User: A phenylalanine on a strand, with two loop methionines for neighbours, marks this site on a mycobacterial HypC/HybG/HupF family hydrogenase formation chaperone.

Target: MCLGIPGQVVAMMSGYGGQLVLVDVAGEQRPVNIGMLPDETFDAGDWVIIHMGFVVEKTDARGAAAAMAGLRLMGSGLDEDP

Starting 76-residue minibinder: SSPELEELRELARNGEPQDIGNAYFEYLTSGGDEREARRIGEEAIRRAEEEGDEREAADLRDAIELIERFYRRKYQ

How do they meet?

Expert: Every structure and outcome here is a prediction, not an experimental measurement. The binder lays helices 2 and 4 across the target's F54, M36 and M52. Each trial mutates the binder and is judged against the parent, the best design so far.

User: F70 in helix 4 rests on target M36. Is binding impaired by F70L?

Expert: Yes, the prediction is that it is severely impaired, so F70 stays. No reliable pose emerges. Leucine is hydrophobic too, so the ring's size or flat face probably matters.

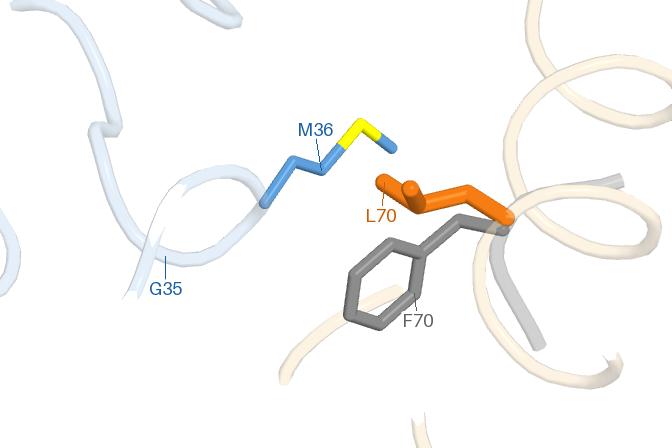
F70L laid onto the parent's pose near G35 and M36, with the old side chain gray, the new one orange and target residues blue. Dashes in these pictures mark polar contacts in a single prediction; the discussion ignores those that don't recur across predictions.

User: F25 in helix 2 touches target G35, M36 and F54, while L66 in helix 4 touches target M36, H51, F54 and V56. What do F25L and L66F together do to affinity?

Expert: Nothing meaningful; predicted affinity holds steady, and neither is kept. L25 loses target M36 and F66 loses target F54. Meanwhile, binder E26 reaches target Y16, and binder T29 and Y75 hydrogen-bond to the target's Q19 and G35 backbone, respectively. The gains may offset the losses.

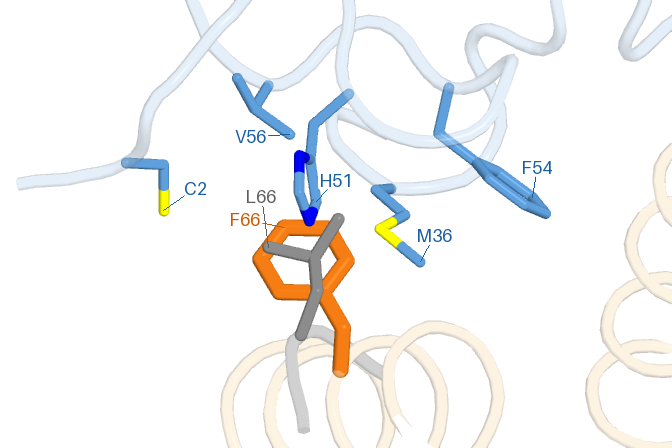
L66F beside target C2, M36, H51, F54 and V56.

User: N22 in helix 2 hydrogen-bonds to target N33, and F70 covers target M36. What happens when the binder carries N22D and F70A?

Expert: Predicted binding deteriorates sharply, and both are dropped. The binder cannot be placed with confidence. Given F70L, losing the ring may be enough to explain this, though the new charge could contribute.

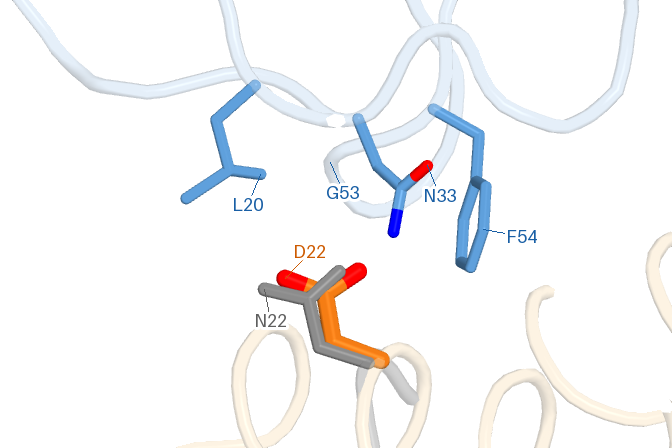
N22D laid onto the parent's pose near target L20, N33, G53 and F54.

User: I67 in helix 4 leans on target F54. Suppose I introduce I67V: what happens?

Expert: Computed binding decreases, so I67 stays. The pose becomes uncertain, perhaps because valine, one carbon smaller, fills the space beside that ring less well.

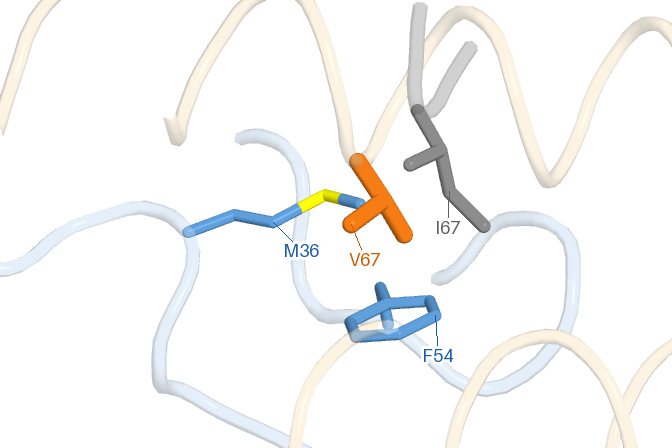
I67V beside target M36 and F54.

User: G21 in helix 2 only grazes target F54. What would you expect G21K to do to binding?

Expert: It is expected to strengthen it, and this becomes the parent. K21 lies against target F54 and hydrogen-bonds to the target's M52 backbone. Binder Q18 also bonds to the target's G53 backbone, and binder E26 meets target Y16. Lysine's long stem and polar tip probably span a gap that glycine leaves open.

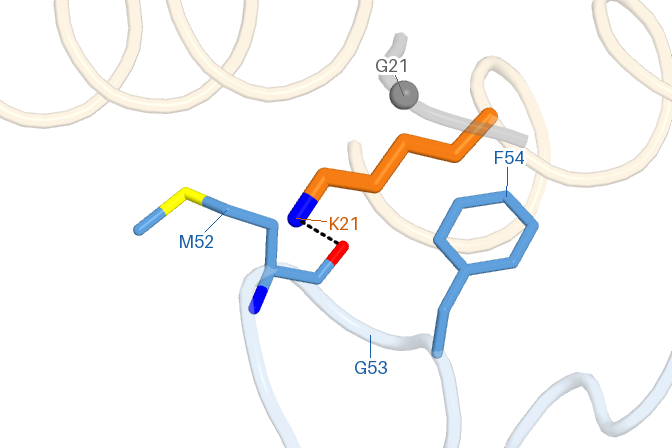
G21K beside target M52, G53 and F54.

User: F25 now contacts target Q19, G35, M36 and F54. Is binding impaired by F25D?

Expert: Yes, greatly, in the prediction, so F25 stays. No dependable pose remains. Aspartate likely removes a broad nonpolar contact and puts a charge where water cannot easily reach it.

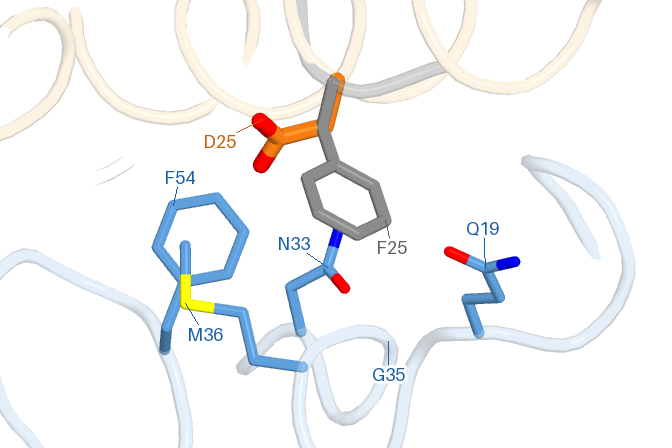
F25D laid onto the parent's pose near target Q19, N33, G35, M36 and F54.

User: In helix 4, L66 now touches target M36 and M52, and K74 brushes target P38. What do L66M and K74R do to affinity?

Expert: They raise predicted affinity, and both join the parent. M66 adds target H51 and F54 to leucine's contacts, R74 settles against target P38, and binder A63 meets target M52. Flexible methionine may fit the uneven patch better, and arginine's flat tip may suit proline, but neither can be credited alone.

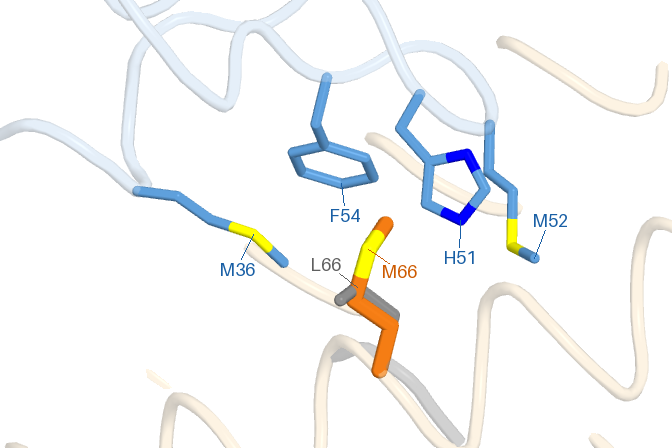
L66M beside target M36, H51, M52 and F54.

User: E26 in helix 2 lies against target Y16. What happens when the binder carries E26K?

Expert: Modelled binding stays about level, and the parent stands. Lysine touches the same tyrosine, suggesting that the sign of the charge matters little here.

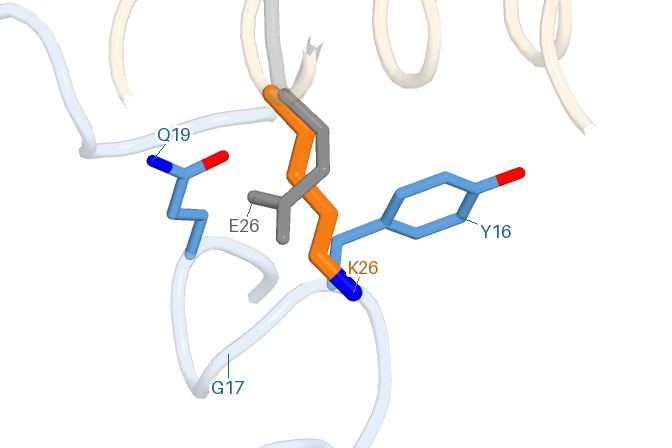
E26K beside target Y16, G17 and Q19.

User: Suppose I introduce E26F at that same contact with target Y16. What happens?

Expert: Predicted binding increases, and F26 is carried forward. It rests on the tyrosine, while binder T29 gains a hydrogen bond to target Q19. An aromatic ring probably offers the tyrosine a better surface than either charged side chain.

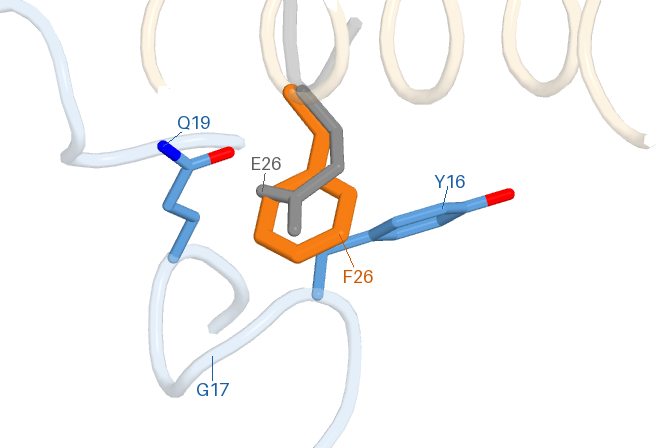
E26F beside target Y16, G17 and Q19.

User: A23 in helix 2 scarcely reaches target Y16. What would you expect A23S to do, if anything?

Expert: Probably nothing to predicted binding, so A23 stays. Serine's contact is just as faint, and its hydroxyl seems to add little.

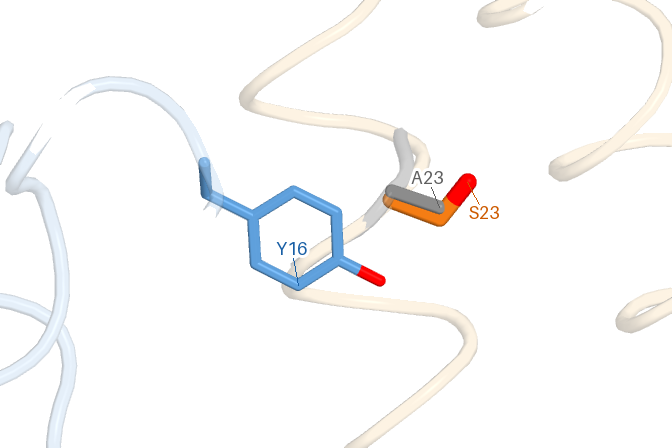
A23S beside target Y16.

User: F26 touches target Y16, and R74 touches target P38 and now forms a salt bridge with target D39. Is binding impaired by F26N with R74L?

Expert: Yes, computed binding falls steeply, and neither is kept. N26 still meets the tyrosine, but L74 has no stable contact. Binder T29 loses its bond to target Q19, although binder K21 gains packing against target M52. Losing the ring and losing the salt bridge could both contribute.

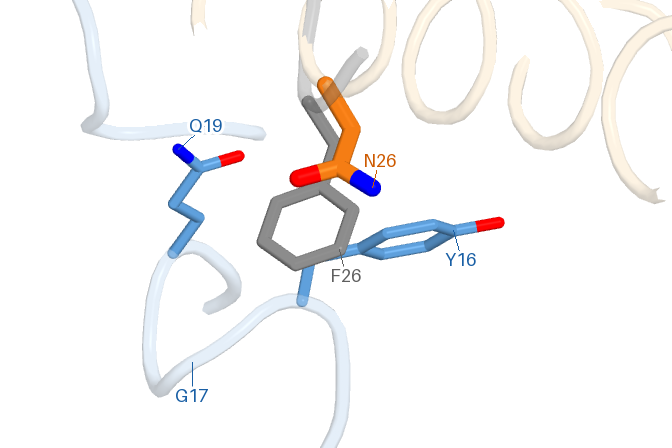
F26N beside target Y16, G17 and Q19.

User: With F26 on target Y16 and F70 on target M36 and P38, what do F26E and F70S do to affinity?

Expert: They lower predicted affinity greatly, so both rings stay. E26 keeps the tyrosine contact and hydrogen-bonds to the target's G17 backbone, while S70 retains only target M36. Binder E7 stops packing against target Y16. One new bond probably cannot replace two rings that earlier trials each favor.

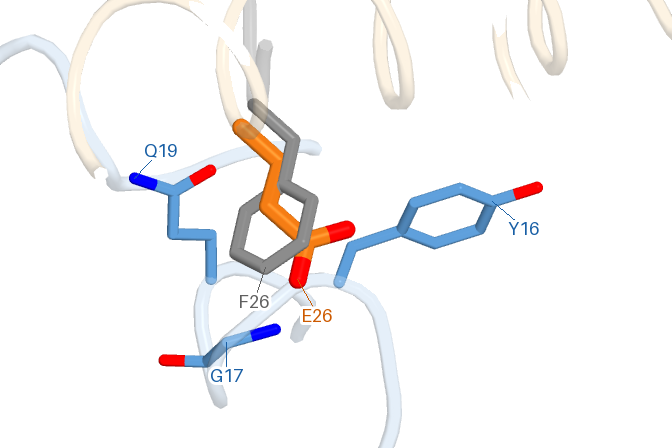
F26E beside target Y16, G17 and Q19.

User: E7 in helix 1 lies against target Y16 and hydrogen-bonds to it. What happens when the binder carries E7D?

Expert: Binding is predicted to stay level, and E7 remains. The shorter aspartate keeps the bond but loses the packing, and binder D62 slips off target M52. Those losses appear to cost little.

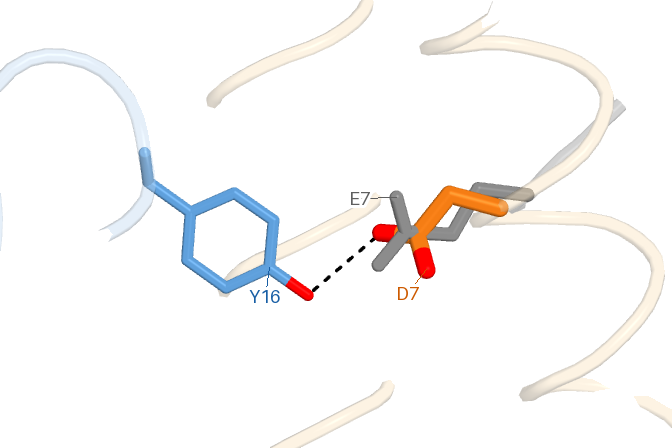
E7D beside target Y16.

User: Suppose I introduce E7R at that contact with target Y16 instead. What happens?

Expert: Modelled binding stays put, as does the parent. Arginine merely skims the tyrosine, suggesting that the hydrogen bond is dispensable too.

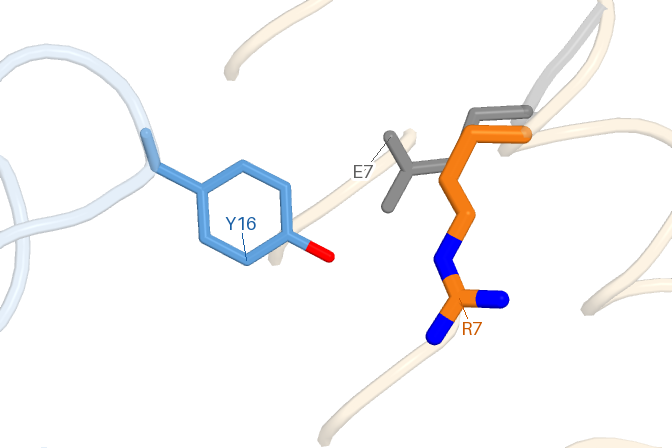
E7R beside target Y16.

User: N22 now touches target Y16 as well as bonding to target N33. What would you expect from N22W?

Expert: Little change in predicted binding, so N22 stays. Tryptophan spreads over target Y16, L20, P31, V32, N33 and F54 and hydrogen-bonds to the target's G53 backbone. Binder Q18 bonds to the target's M52 backbone and binder F25 reaches target N33, but binder K21 loses its hold on target M52 and F54. The bulky ring seems to trade one set of contacts for another.

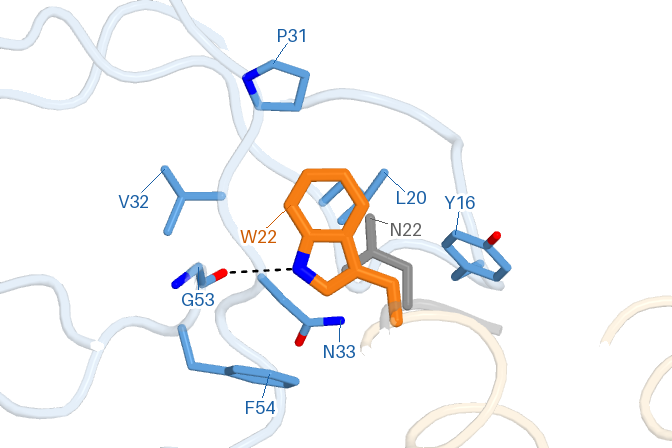
N22W beside target Y16, L20, P31, V32, N33, G53 and F54.

User: E7 and F26 both rest on target Y16, E7 with a hydrogen bond. Is binding impaired by E7Y with F26L?

Expert: Yes, it is predicted to be impaired, and both are dropped. The same contacts persist, so they do not explain the decline. Since binder position 7 tolerates other changes, losing the ring at 26 is the likelier cause, though this trial does not isolate it.

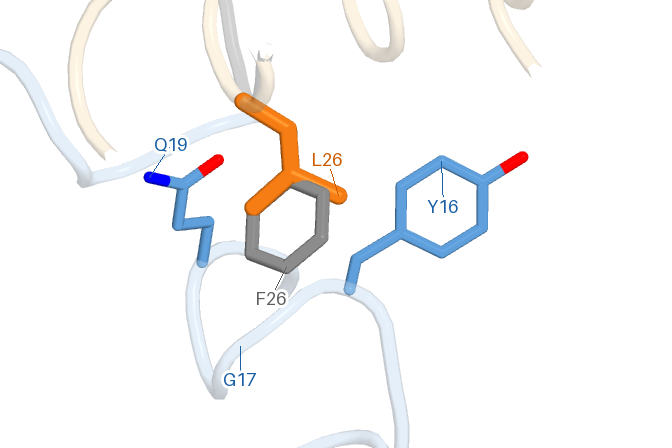
F26L beside target Y16, G17 and Q19.

User: In helix 4, A63 touches target M52, and I67 touches target M36 and F54. What do A63M and I67F do to affinity?

Expert: They lower computed affinity sharply, and the parent stands. Neither new side chain holds a steady contact. Binder F25 loses target Q19 and G35, and binder R74 loses its salt bridge, though binder Y75 reaches target P38. Extra bulk at one or both positions may shift the helices out of place.

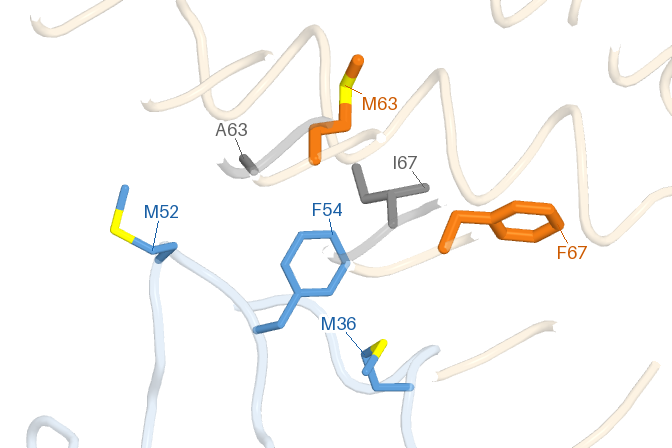
A63M and I67F beside target M36, M52 and F54.

User: L11 in helix 1 makes glancing contact with target Y16. What happens when the binder carries L11V?

Expert: Predicted binding stays level, and L11 remains. Valine has no consistent contact with the target, but there is probably little to lose here.

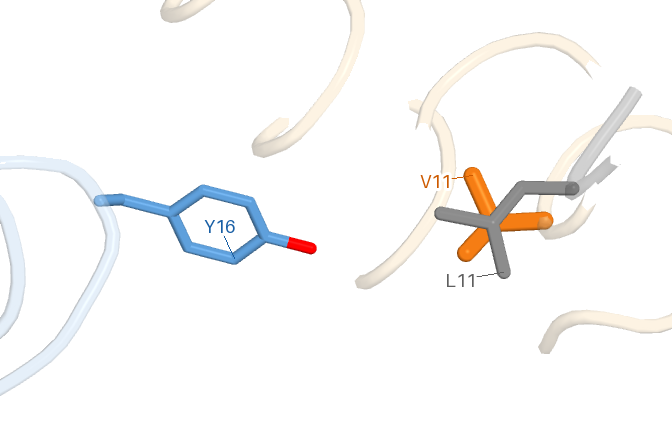
L11V beside target Y16.

User: Which design comes out best?

Expert: The one carrying G21K, E26F, L66M and K74R. It is predicted to bind far better than the start, with a confidently modelled interface.

Its sequence: SSPELEELRELARNGEPQDIKNAYFFYLTSGGDEREARRIGEEAIRRAEEEGDEREAADLRDAIEMIERFYRRRYQ

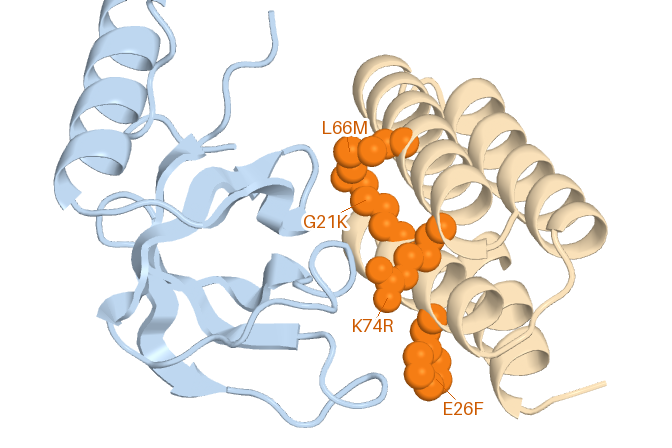
The whole final complex, with the target pale blue, the binder pale orange and the side chains changed from the start as orange spheres.

User: What does this target want from a binder?

Expert: The predictions favor a closely fitted hydrophobic surface over the target's M36, M52 and F54. The binder supplies it with aromatic F25 and F70, small A63, branched I67 and flexible M66. Around that core, they favor lysine at binder position 21 to reach the target's M52 backbone, and an aromatic ring at binder position 26 against target Y16. Binder R74 meets target P38 and D39, though its benefit is seen only together with M66. Binder N22 and T29 add hydrogen bonds to target N33 and Q19.

On the binder, the predictions argue against shrinking F70 or I67, putting aspartate at 25, or enlarging 63 and 67 together. The single mutations tried at peripheral positions 7, 11 and 23 change little, and N22W shows that more contacts need not mean stronger predicted binding.